The binder covers a mixed surface on a DUF4440 domain-containing protein: strands and helices that present both aromatic and charged side chains, along with several loops. The binder itself is a 68-residue miniprotein with three helices and a long loop between the second and third.

Target sequence: MTLEHLKKRECSLHGARRRDRDWLEQILHPDFCEITRSGTLVDRAETIAALVREKGAPAILSADFTLLKTGENSAILRYRTVCPDGSRAALRASYWLRGEDERWHLVFHQGTPTADGD

Starting binder: MISFEEFLKELYGGEVEDEELYKSAKGYYEEFLEAAEAKKKGEKPPLHFSLYGPFDAAEVLKLMAKAQ

Every structure and outcome here comes from comparing computed predictions, and none was measured.

The first variant changes binder Leu11 to Tyr, Ser50 to Lys and Asp56 to His. Leu11's backbone hydrogen-bonds to target Arg88, Ser50 only skims the surface, and Asp56 rests against target Thr36 and hydrogen-bonds to Ser38. The predicted interaction is weakened. No reliable pose emerges, so blaming the loss of Asp56's hydrogen bonds is only a guess.

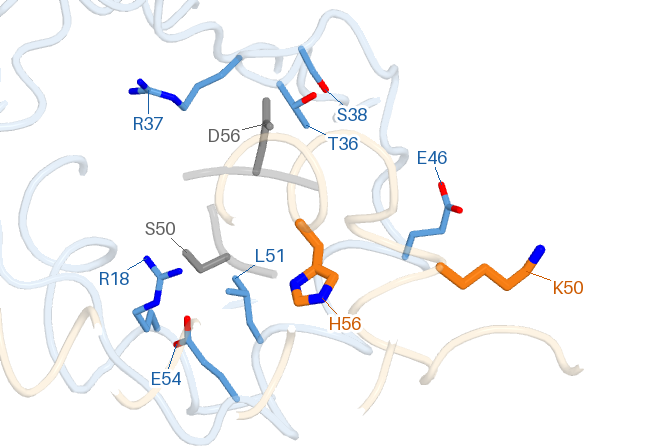
Ser50 to Lys and Asp56 to His, overlaid on the earlier pose, with old side chains gray, new ones orange and target residues, including Arg18, Thr36 and Ser38, blue. Here and below, any dashes link polar atoms that lie close in one sampled model; the description keeps to bonds found in a majority of the models.

Next come binder Gly27 to Glu, Glu34 to Met and Ala58 to Thr. Gly27 and Ala58 hardly reach the target, while Glu34 forms a salt bridge with target Lys55. This binder likely ranks below the running best. Its placement is uncertain, though removing a charge pair could contribute.

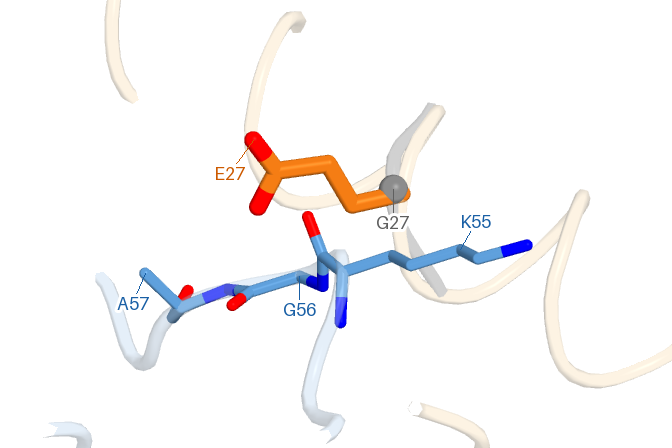
Gly27 to Glu, overlaid on the earlier pose beside target Lys55, Gly56 and Ala57.

Another variant combines binder Asp18 to Ala, Ser24 to Asp and Phe55 to Tyr. Asp18 lies against target Pro84, Ser24 hydrogen-bonds to the backbone of target Ala57, and Phe55 grazes target Arg37 and Arg88. Set against the running best, its computed binding is inferior. With no dependable pose, one possibility is that aspartate cannot replace serine as a hydrogen-bond donor.

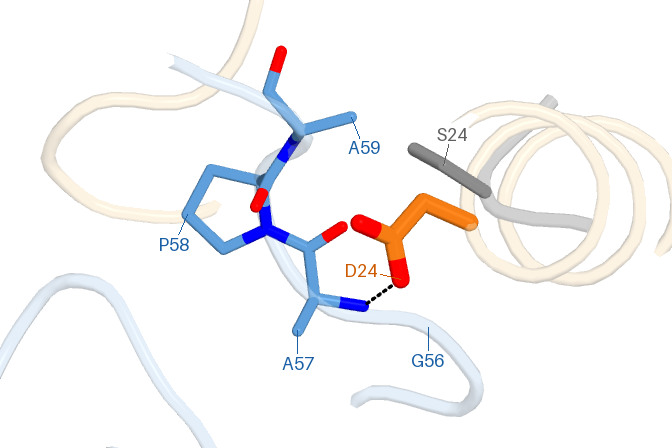
Ser24 to Asp, with target Gly56, Ala57, Pro58 and Ala59.

Binder Glu31 to Arg is paired with Tyr52 to Leu. Glu31 hydrogen-bonds to the target backbone at Lys55 and Gly56, close to the like-charged Glu54. Tyr52 hydrogen-bonds to target Glu10 and nestles among Leu13, His14, Arg92 and His109. The modelled interaction weakens, leaving the starting design as the running best. The pose is unresolved, but lost contacts may outweigh any relief of charge repulsion.

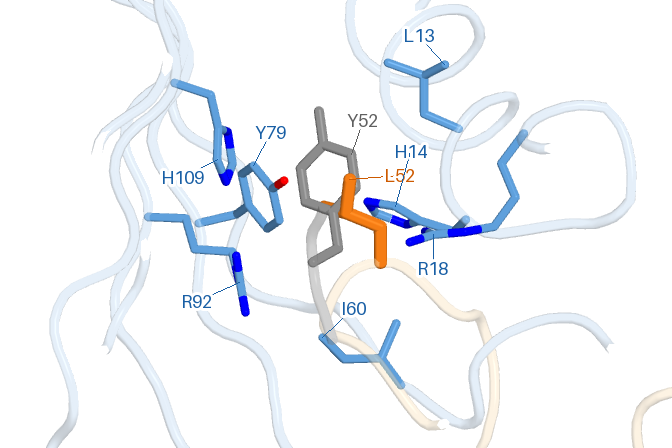
Tyr52 to Leu, with target Leu13, His14, Arg92 and His109.

Now binder Leu21 goes to Val, His48 to Leu and Ser50 to Pro. Leu21 touches target Cys83, His48 meets target Val42 and Ala50, and Ser50 brushes target Arg18, Leu51 and Glu54. This binder likely ranks far above the running best, and all three mutations are carried forward.

Pro50 sits against target Ala50 and Leu51, and its backbone hydrogen-bonds to target Arg18. Val21 meets target Pro84. Leu48 makes no lasting contact, but its neighbor Leu47 now reaches target Val42, Glu46 and Ala50. Proline restricts the backbone and may hold the loop in a shape that fits, although no single mutation can be credited.

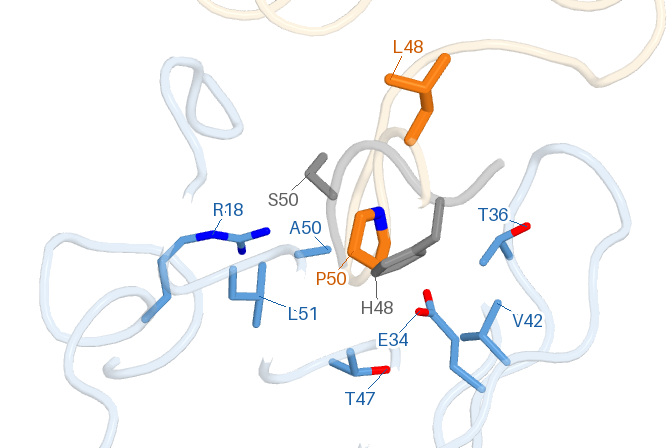
Ser50 to Pro and His48 to Leu, with target Arg18, Val42, Ala50 and Leu51.

On that background come binder Ser24 to Met, Tyr28 to Thr and Leu51 to Tyr. Ser24 and Tyr28 engage the target loop around Ala57. Leu51 fits against target Phe32, Glu34, Thr47 and His109, with backbone hydrogen bonds to Arg18 and Glu34. The predicted interaction is greatly weakened, with no trustworthy pose. Tyrosine may be too bulky for the leucine's site, and methionine lacks serine's hydroxyl.

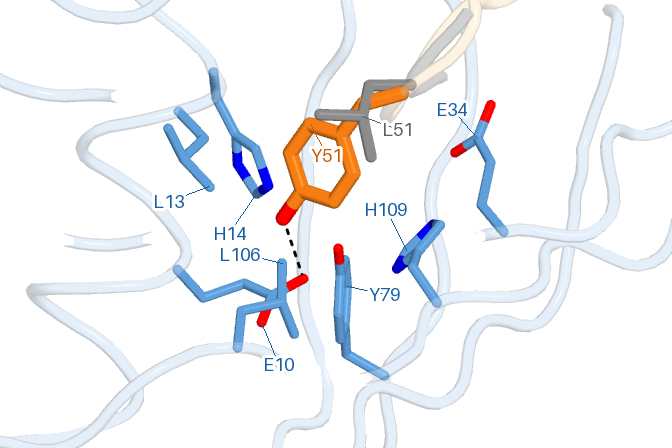
Binder Leu51 to Tyr, with target His14, Glu34, Tyr79 and His109.

The next variant takes binder Leu11 to Met and Val21 to Ile. Leu11 bonds through its backbone to target Arg88, and Val21 touches target Pro84. Compared with the running best, predicted binding is superior, and both mutations stay. Met11 keeps the backbone bond, while Ile21 reaches target Asp85 as well as Pro84. Isoleucine's extra carbon may improve the fit, though methionine could also contribute.

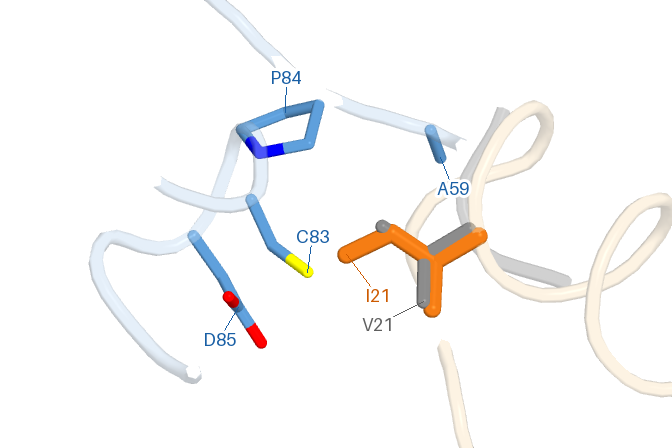
Val21 to Ile, with target Cys83, Pro84 and Asp85.

Binder Tyr28 to Trp, Leu47 to Lys and Phe49 to Met follow. Tyr28 leans on target Gly56 and Ala57, Leu47 covers target Val42, Glu46 and Ala50, and Phe49 grazes target Thr36. The computed interaction is weakened. Lys47 gains a salt bridge to target Glu46 and a hydrogen bond to the backbone of target Leu41, but neither Trp28 nor Met49 holds a contact. New polar bonds must compete with water, and may not repay the lost packing.

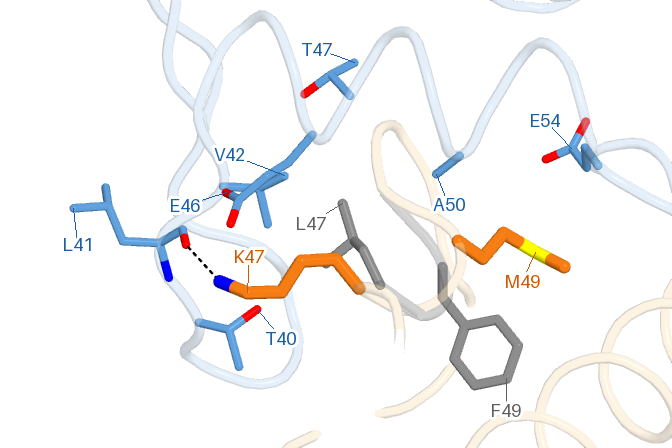
Leu47 to Lys and Phe49 to Met, with target Leu41, Val42 and Glu46.

Another variant changes binder Phe49 to His and Tyr52 to Ser. Phe49 is peripheral, whereas Tyr52 bonds to target Glu10 and now touches Leu13, His14, Pro58, Ile60, Arg92 and His109. This binder likely ranks far below the running best. Ser52 hydrogen-bonds to target His14 and Tyr79 but loses the Glu10 bond and much of the packing, suggesting that a hydroxyl alone cannot stand in for tyrosine.

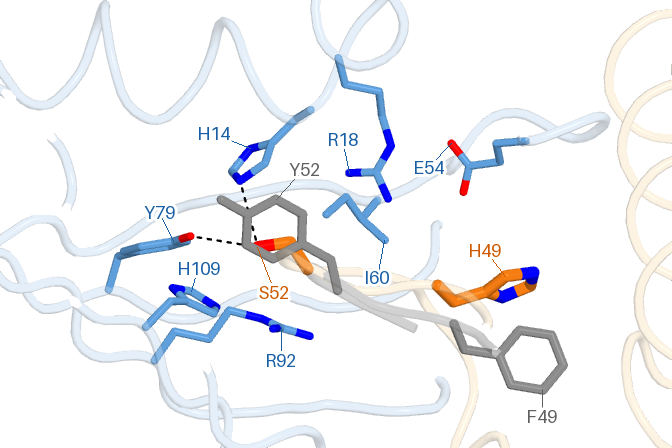
Tyr52 to Ser and Phe49 to His, with target His14, Glu54, Tyr79 and Arg92.

Next are binder Tyr12 to Glu, Gly27 to Lys and Tyr52 to Gln. Tyr12 skims target Arg88, Gly27 skims target Lys55 and Gly56, and Tyr52 occupies its site by target His14. Against the running best, modelled binding is far inferior. No clear pose results, but glutamine plausibly lacks the ring's broad packing surface.

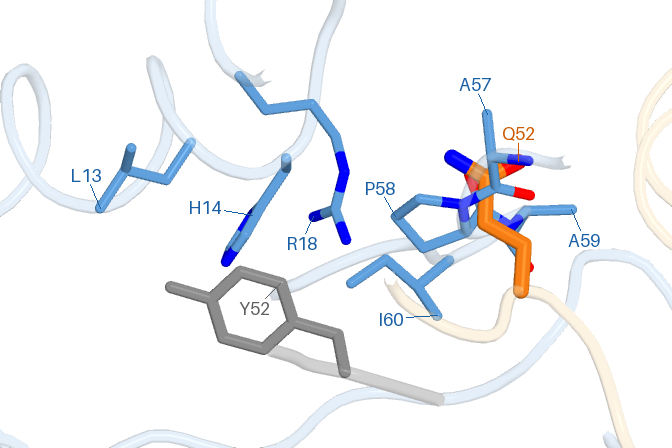
Tyr52 to Gln, overlaid on the earlier pose near target Leu13, His14, Pro58 and Ile60.

Binder Ile21 to Val comes with Glu31 to Tyr and Tyr52 to Lys. The old residues contact the target around Pro84, Lys55 and Glu10, respectively. The predicted interaction is much weakened, and the binder cannot be placed reliably. Lysine might pair with target Glu10, but could also be repelled by target Arg92, and the other mutations may share the blame.

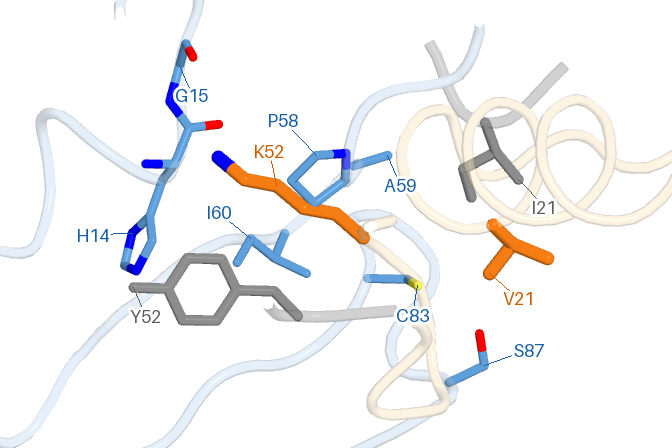
Tyr52 to Lys and Ile21 to Val, overlaid on the earlier pose near target His14, Ile60 and Cys83.

Binder Asp18 to Asn alters a residue that now only brushes target Pro84. This binder likely ranks above the running best, and the mutation is kept. Asn18 touches Pro84 just as lightly, and binder Tyr28 loses contact with target Ala57. A negative charge is gone, but the contacts do not explain the gain.

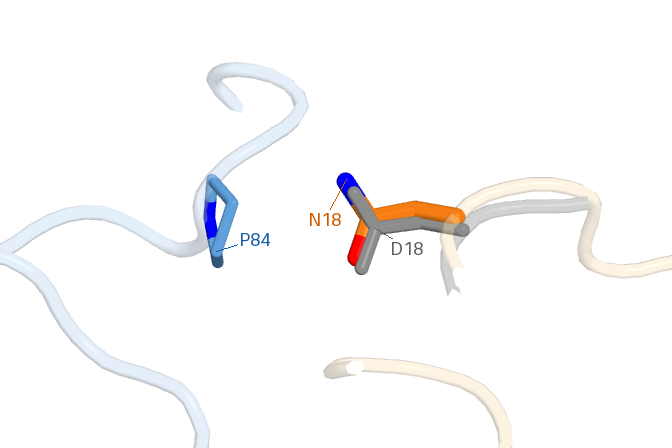
Asp18 to Asn, with target Pro84.

Binder Gly53 to Ala adds a methyl group to a loop residue in slight contact with target Arg37. Set against the running best, its expected binding is far inferior. Ala53 makes the same slight contact, so the cause is not evident at the interface. Glycine may permit a backbone turn beside binder Tyr52 that alanine strains.

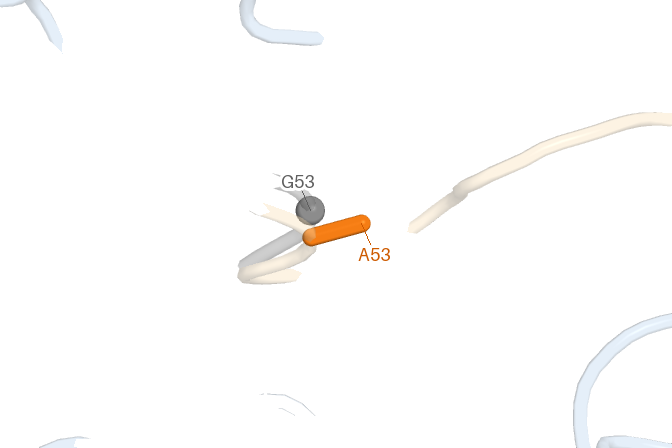
Gly53 to Ala, with no target residue near enough to be drawn.

The next variant changes binder Glu31 to Phe, Pro50 to Asp and Tyr52 to Arg. Glu31 bonds to the target backbone around Lys55, Pro50 to target Arg18, and Tyr52 to target Glu10. The modelled interaction is sharply weakened. No convincing pose remains, perhaps because the loop loses both its proline constraint and its aromatic anchor.

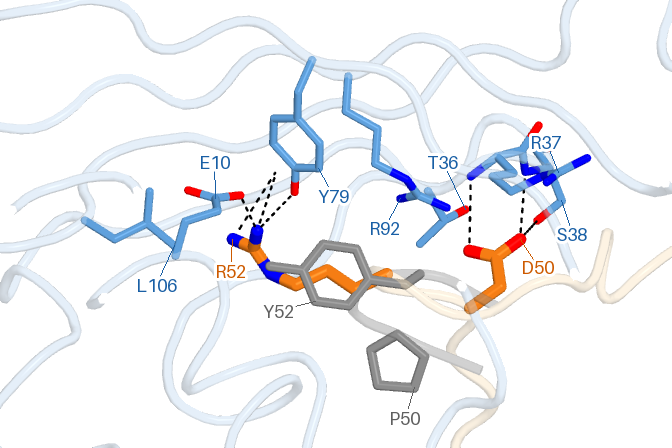
Tyr52 to Arg and Pro50 to Asp, with target Glu10, Arg37, Tyr79 and Arg92.

Binder Ser24 to Leu, Glu34 to Ser and Tyr52 to Trp are tried together. Ser24 bonds to target Ala57, Glu34 pairs with target Arg53 and Lys55, and Tyr52 bonds to target Glu10. This binder likely ranks far below the running best, and its pose is uncertain. Tryptophan is aromatic but larger and has no hydroxyl, so it may fit poorly, though the other mutations also remove bonding groups.

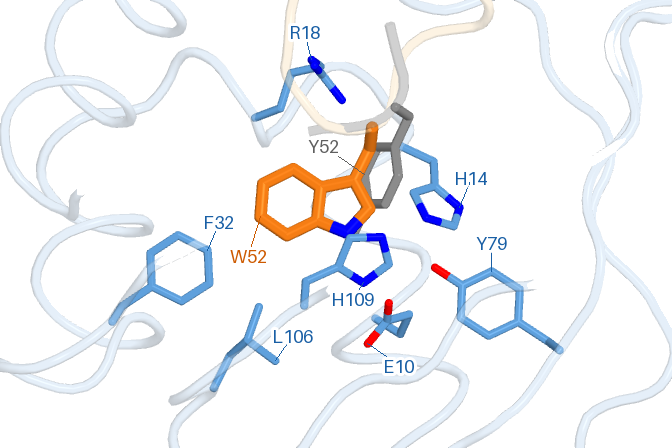
Tyr52 to Trp, with target Glu10, His14, Phe32 and His109.

Another variant takes binder Lys41 to Arg, Leu47 to Ile and Ala67 to Ile. Only Leu47 has steady target contacts, with Val42, Glu46 and Ala50. Compared with the running best, predicted binding is superior, and all three are kept. Ile47 retains target Val42 and Glu46, while Arg41 and Ile67 stay off the interface. Binder Ser24, Phe55 and Val60 gain contacts with target Ala59, Arg88 and Ser38, respectively, so a subtle resettling of the binder may be responsible.

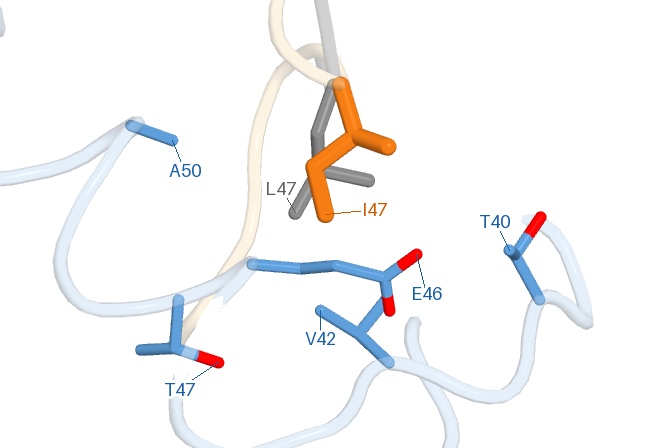
Leu47 to Ile, with target Val42, Glu46 and Ala50.

That variant is the best overall, with a confident modelled interface and far better predicted binding than the start. It carries Met11, Asn18, Ile21, Arg41, Ile47, Leu48, Pro50 and Ile67.

Final binder: MISFEEFLKEMYGGEVENEEIYKSAKGYYEEFLEAAEAKKRGEKPPILFPLYGPFDAAEVLKLMAKIQ

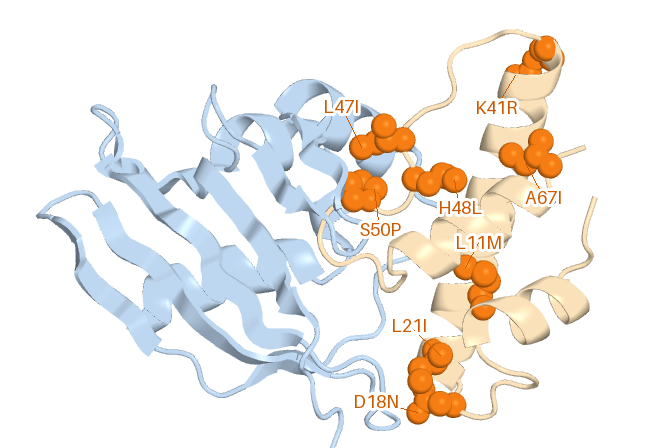
The final complex, with the target pale blue, the binder pale orange and side chains that differ from the start as orange spheres.

Against this target, the predictions favor a closely fitted binder loop. Pro50 and Leu51 supply nonpolar packing and backbone hydrogen bonds to target Arg18. Tyr52 sets its ring among target His14, Arg92 and His109 while bonding to Glu10, and Gly53 follows with no side chain at all. Every variant replacing Tyr52 fares worse, though always alongside other mutations, and alanine at 53 is costly by itself.

Around that loop, the predictions favor branched hydrophobic side chains at binder positions 21 and 47, facing target Pro84 and Val42. They also favor keeping a small hydrogen-bond donor at 24 and glutamates at 31 and 34 beside target Lys55, while the best design holds target Arg88 with Glu59 and the backbone of Met11. They argue against enlarging binder residues 24, 51 or 53, and against trading established packing for new polar bonds, with the caveat that most of this evidence comes from combined mutations.